User: What surface does this 68-residue minibinder cover on its target, the cohesin loading complex subunit SCC4 homolog?

Target sequence: MMAAGTEAPDSWYLALLGFAEHFRTSSPPKIRLCVHCLQAVFQFKPPQRVEARTHLQLGSVLYHHTKNSELARTHLEKATLTHDSFLSF

Starting binder: MEEVLQRFKKMFAKLSPIAEKIADQVIEIVKNNSKKTAKKKLKKLKKKYKGLSPGLRAMFRLALAHLD

Advisor: It covers a mostly helical surface rich in aromatic side chains. Binder helix 1 lies against target W12, A15, F19 and F23, helix 4 meets target H36, C37, Q39 and F44, and the binder's first residue reaches target F23 and L33. All structures and outcomes here are computed, and none comes from a binding measurement. Each design is compared with the working design, the best so far, which is initially the starting binder.

User: What does L15->Q do in binder helix 1?

Advisor: Predicted binding is essentially unchanged. Leucine rests against target W12, and glutamine does too, suggesting that this contact does not need a fully hydrophobic side chain. The working design keeps L15.

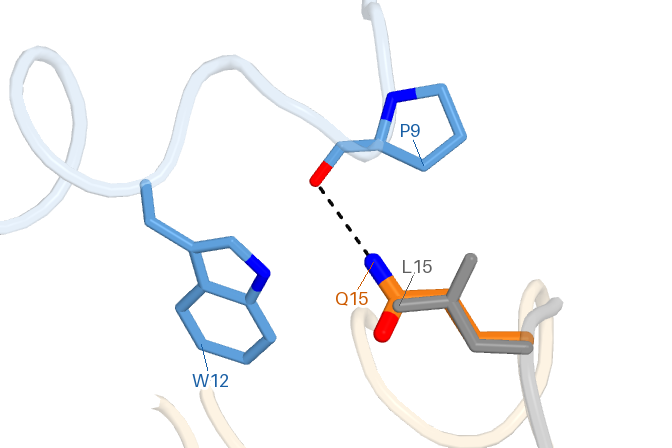
L15->Q beside target P9 and W12, with the old side chain gray, the new one orange and target residues blue. Here and below, any dashes link polar atoms that lie close in one sampled model; the description keeps to bonds found in a majority of the models.

User: And A65->G, in helix 4?

Advisor: The modelled interface deteriorates sharply, so alanine stays. It sits against target H36, whereas the glycine design has no reliable placement on the target. Losing the methyl group may both remove packing and loosen the helix.

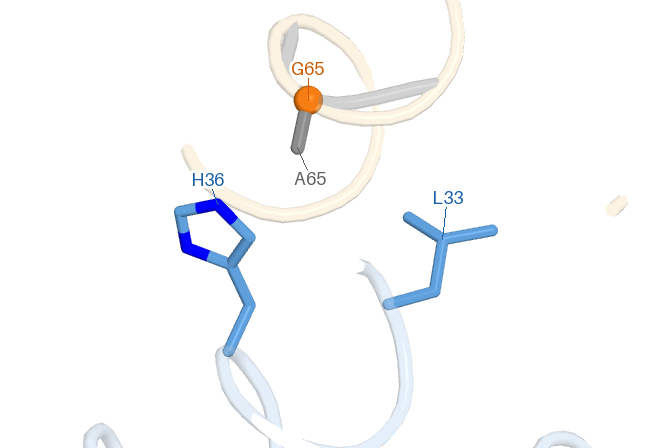
A65->G overlaid on the earlier pose, near target L33 and H36.

User: How do K14->R, R61->I and H66->L fare together?

Advisor: They score far below the working design and are dropped. Binder R61 hydrogen-bonds to target H36 and Q39, while H66 only grazes target L33 and K14 has no lasting contact. An isoleucine side chain cannot make those bonds, but with three mutations and no dependable bound structure, the cause stays open.

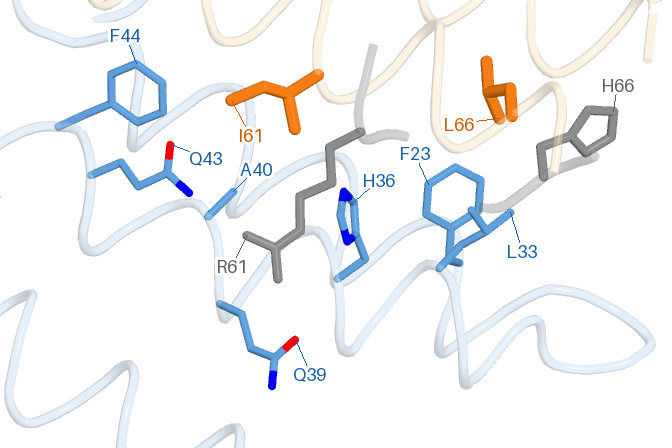
R61->I and H66->L, with target residues including L33, H36 and Q39.

User: What about M11->N?

Advisor: It is expected to reduce affinity greatly. Methionine in helix 1 lies against target W12 and A15, and with asparagine the binding arrangement becomes uncertain. A short polar amide is probably a poor match for that nonpolar patch. M11 is retained.

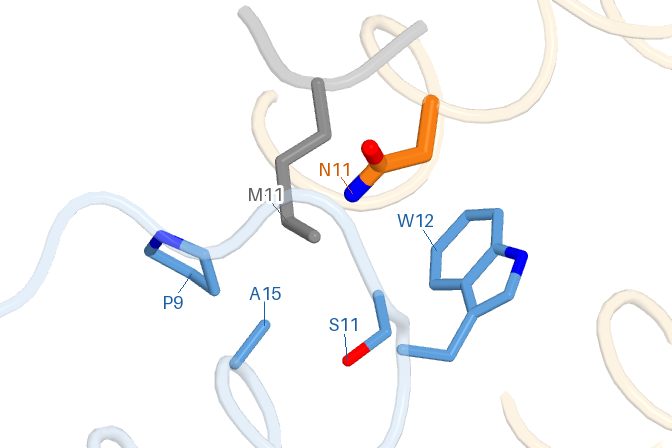
M11->N among target P9, S11, W12 and A15.

User: Suppose the binder takes E3->K, R57->I, L62->V and A65->K.

Advisor: Predicted binding is greatly reduced, and none is kept. Binder E3 and R57 only brush target H22 and Q43, respectively, but L62 contacts target H36 and C37, and A65 also meets that histidine. No clear complex emerges. Valine may be too short or lysine too bulky, though neither is tested alone.

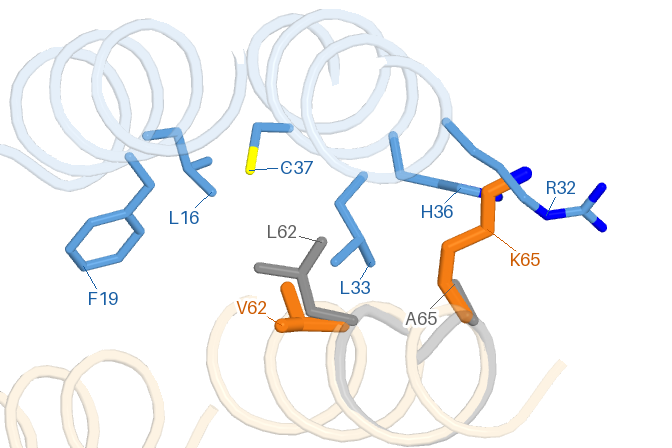
L62->V and A65->K on the earlier pose, near target L33, H36 and C37.

User: What follows from E3->S, R7->K, F8->G and R61->E?

Advisor: This design scores far lower and is set aside. Originally, binder R7 leans on target F19 and F8 spans target W12 and F19. Glycine removes that aromatic ring, while glutamate reverses the charge facing target H36 and Q39. Either could explain the lack of a settled pose more readily than the change at peripheral E3.

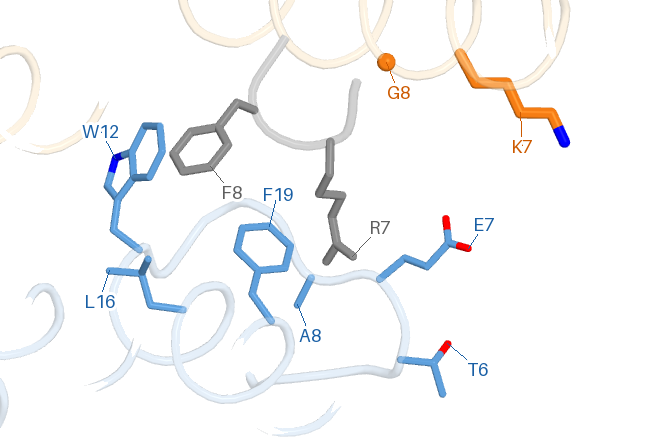
F8->G and R7->K superimposed on the earlier pose, by target W12, L16 and F19.

User: How does L15->H compare?

Advisor: It scores about level with the working design, which stays as it is. Histidine gives up leucine's steady contact with target W12, so that contact appears to contribute little.

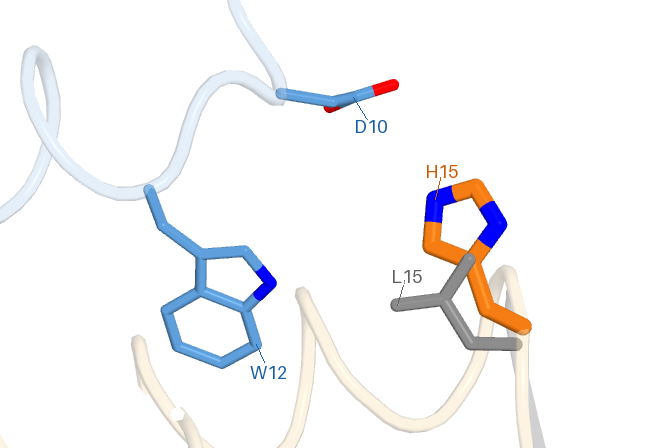
L15->H alongside target D10 and W12.

User: What happens with R7->H, M11->I and F12->Y?

Advisor: The modelled interface deteriorates severely, and all three are discarded. Binder R7 meets target F19, while M11 and F12 both rest on target W12. Their replacements cannot be placed reliably. Isoleucine's branching or tyrosine's hydroxyl might fit poorly around the tryptophan, but the effects cannot be separated.

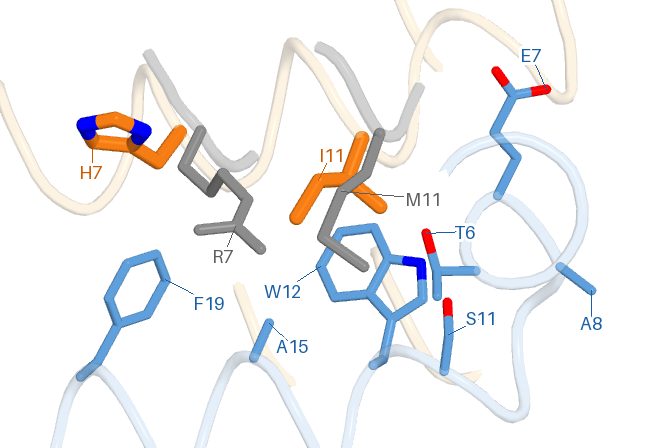
M11->I and R7->H near target W12, A15 and F19.

User: And R61->W by itself?

Advisor: A large loss of affinity is expected, so arginine remains. Its hydrogen bonds to target H36 and Q39 give way to an undefined binding mode. A rigid indole probably cannot reproduce the reach, charge and bonding of arginine.

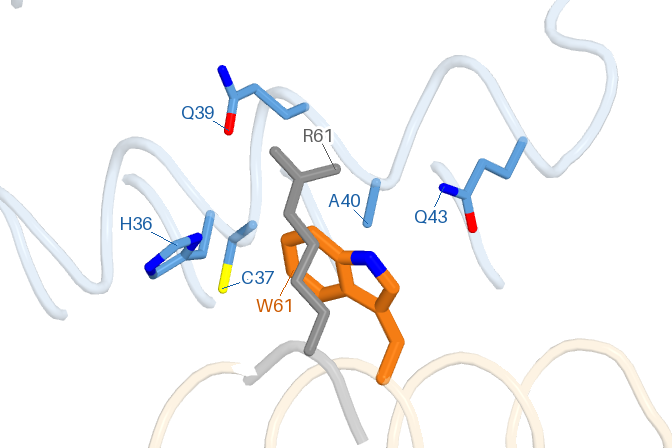
R61->W with target H36, C37, Q39, A40 and Q43.

User: What is the effect of M1->E, F8->I, K14->R and D68->E?

Advisor: Predicted binding is much reduced, leaving the working design unaltered. Binder M1 normally covers target F23 and L33, and F8 covers target W12 and F19, while K14 and D68 make little or no contact. The new design has no trustworthy pose. A charge beside nonpolar residues and the loss of a flat ring are both plausible causes.

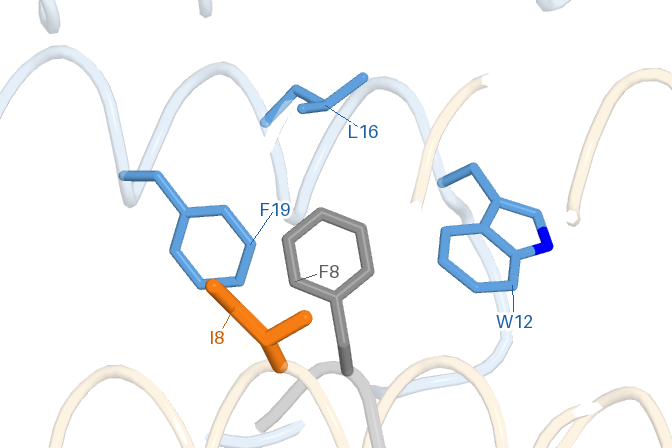
F8->I laid over the earlier pose, beside target W12, L16 and F19.

User: What does L62->I do?

Advisor: Predicted binding is improved, and this becomes the working design. Leucine in helix 4 touches target H36 and C37, whereas isoleucine keeps only C37. Binder A58 also loses its packing against target F44. The branched shape may fit better, but the contacts themselves do not explain the gain.

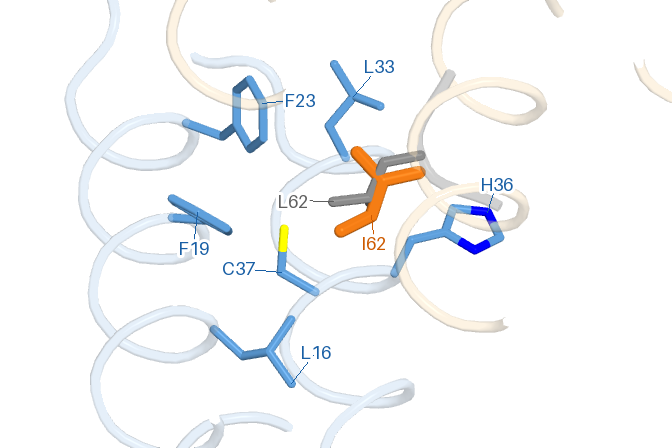
L62->I amid target residues including F23, H36 and C37.

User: How about adding G55->P?

Advisor: The design scores about the same, so the mutation is not adopted. Glycine in helix 4 hardly reaches target W12 and F44, while proline's ring presses against both. The extra contact alone brings no evident advantage.

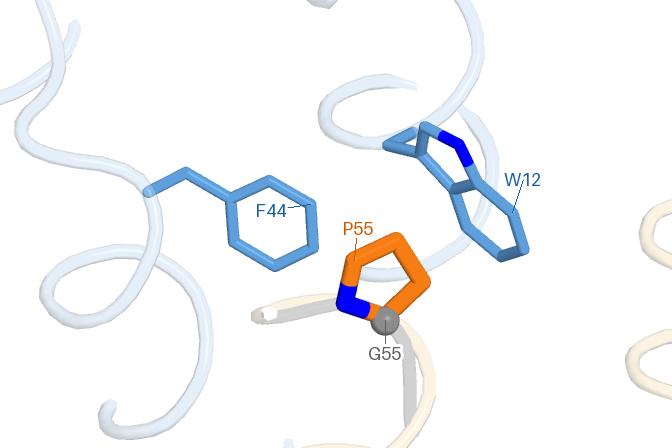
G55->P next to target W12 and F44.

User: And F12->L, G55->P and A58->I together?

Advisor: That combination is expected to reduce affinity sharply and is not kept. In the working design, binder F12 contacts target W12, and A58 has a backbone hydrogen bond with target Q43. The mutated binder finds no convincing position. Proline alone is tolerated, so the other mutations or their combination seem responsible, for reasons the contacts leave unclear.

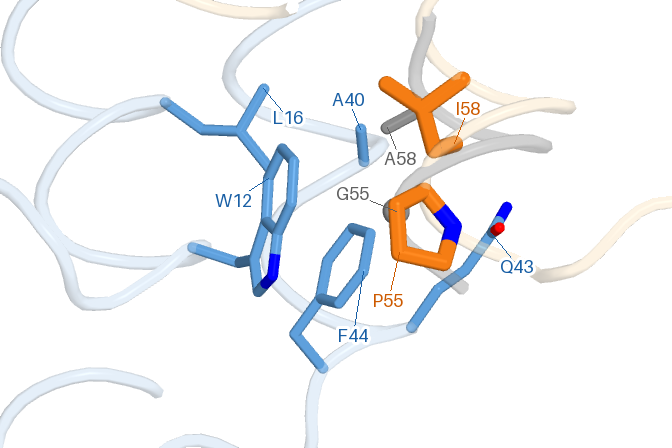
A58->I and G55->P near target W12, A40, Q43 and F44.

User: What comes of M1->L?

Advisor: It scores below the working design, so methionine stays. Binder M1 lies against target F23 and L33, but leucine merely skims F23. Although binder A58 regains packing with target F44, methionine's longer, flexible chain seems to matter more.

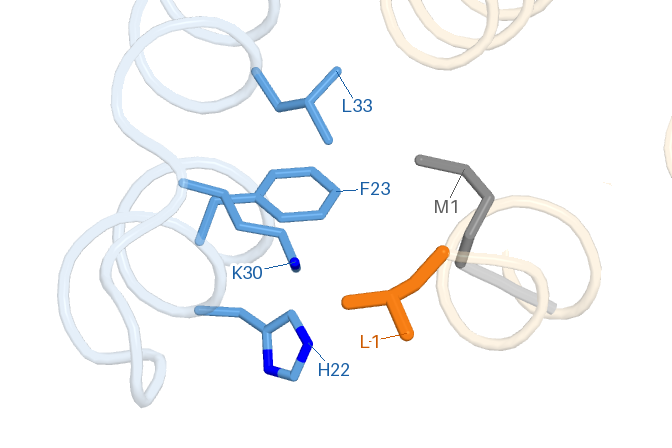
M1->L with target H22, F23, K30 and L33.

User: What about R7->K, F8->K, A58->E and R61->Q?

Advisor: The modelled interface deteriorates drastically, and none is carried forward. Lysine replaces the binder ring spanning target W12 and F19, glutamate adds charge near target Q43, and glutamine replaces the arginine now engaging target H36, Q39 and A40. Burying charge could be costly, but there is no reliable complex to inspect and no mutation is isolated.

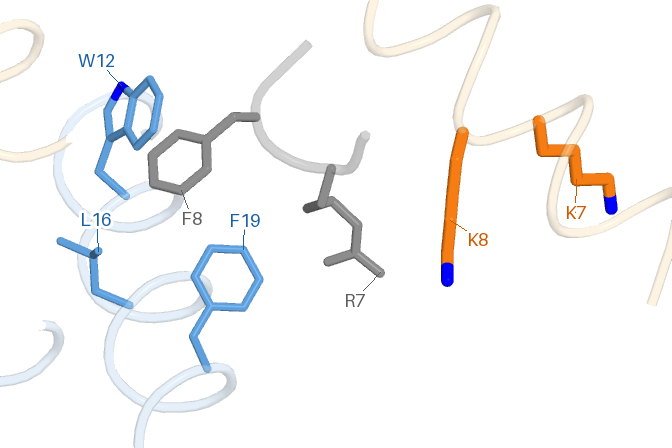
F8->K and R7->K mapped onto the earlier pose, near target W12, L16 and F19.

User: How do P54->L, G55->P and A58->I fare?

Advisor: Together they are expected to enhance affinity, and all three enter the working design. Binder L54 keeps proline's contacts with target Q43 and F44, P55 settles against target W12 and F44, and I58 packs with target A40 and F44 in place of the backbone bond to Q43. Elsewhere, binder V4, I62 and H66 gain contacts with target H22, F23 and L33, respectively. Binder M11 loses contact with target S11, and R61 its bond to target Q39.

A fuller hydrophobic cover for target F44 may explain the gain. P55 and I58 fare badly in the earlier design with F12->L and the original P54, so context evidently matters.

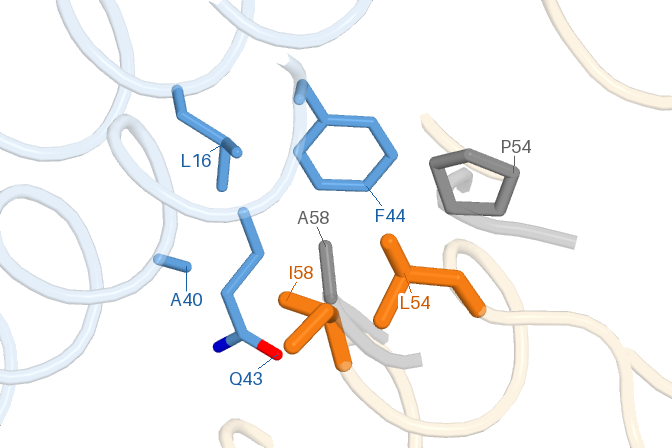
A58->I and P54->L beside target L16, A40, Q43 and F44.

User: What does R61->I do alone in this design?

Advisor: Predicted binding is greatly reduced, and R61 stays. Arginine here only grazes target H36, yet isoleucine leaves the binder without a credible pose. So faint a contact does not explain the loss, although it agrees with every other replacement of R61.

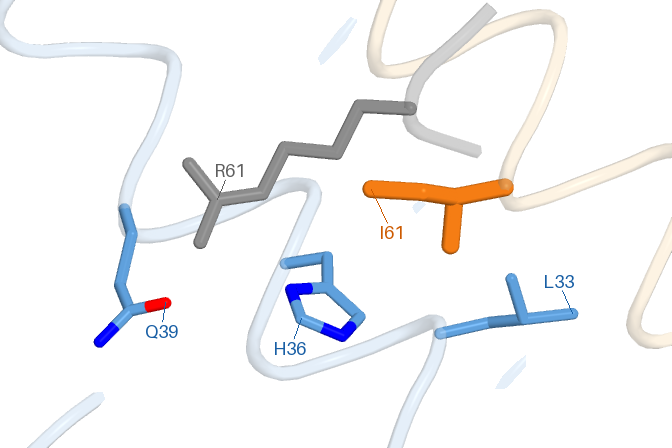
R61->I near target L33, H36 and Q39.

User: And R7->I, F12->L, L15->T and D24->E?

Advisor: The modelled interface improves, and all four are kept. Binder I7 retains target F19 and adds target P9, while L12 still meets target W12. Binder T15 lets go of that tryptophan, and position 24 in helix 2 has no steady target contact before or after. Binder M11 gains target P9 and S11, while V4 loses target H22. Added nonpolar packing around target P9 may help, but no single mutation can take the credit.

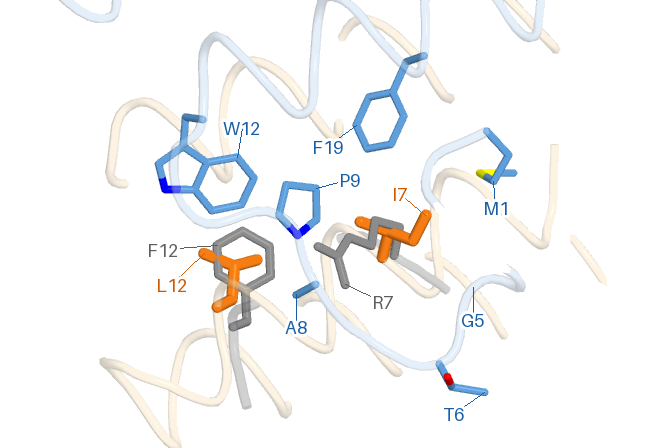
R7->I and F12->L with target residues including P9, W12 and F19.

User: Which design is best overall?

Advisor: That last one, whose predicted binding is greatly improved over the start. It carries R7->I, F12->L, L15->T, D24->E, P54->L, G55->P, A58->I and L62->I.

Final binder: MEEVLQIFKKMLAKTSPIAEKIAEQVIEIVKNNSKKTAKKKLKKLKKKYKGLSLPLRIMFRIALAHLD

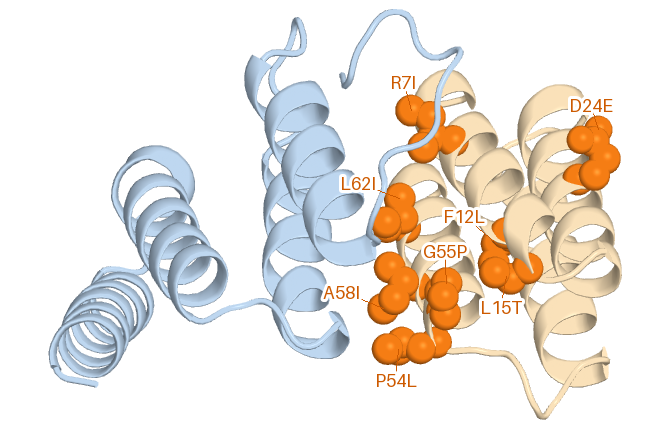
The whole final complex, with the target pale blue, the binder pale orange and side chains that differ from the start as orange spheres.

User: What does this target want from a binder?

Advisor: The predictions favor broad hydrophobic coverage of its aromatic residues. At the binder's N-terminal end, that means flexible M1 on target F23 and L33, V4 on target F19 and F23, and M11 on the patch around target W12 and A15. Aromatic F8 also appears valuable, though it is only ever replaced alongside other mutations. Binder I7 and L12 are supported as part of a group, and position 15 accepts polar residues.

In helix 4, they favor nonpolar L54, P55 and I58 together around target F44, isoleucine at 62 against target F23 and C37, and alanine at 65. Arginine is strongly preferred at 61, where it hydrogen-bonds to target H36 in the final model. Target R32 adds a backbone hydrogen bond with binder A65 and a salt bridge with binder D68.

The clearest things to avoid in the binder are isoleucine or tryptophan at 61, asparagine at 11, glycine at 65 and, less severely, leucine at 1. Extra contacts alone do not guarantee better predicted binding, so each side chain is best judged together with its neighbours.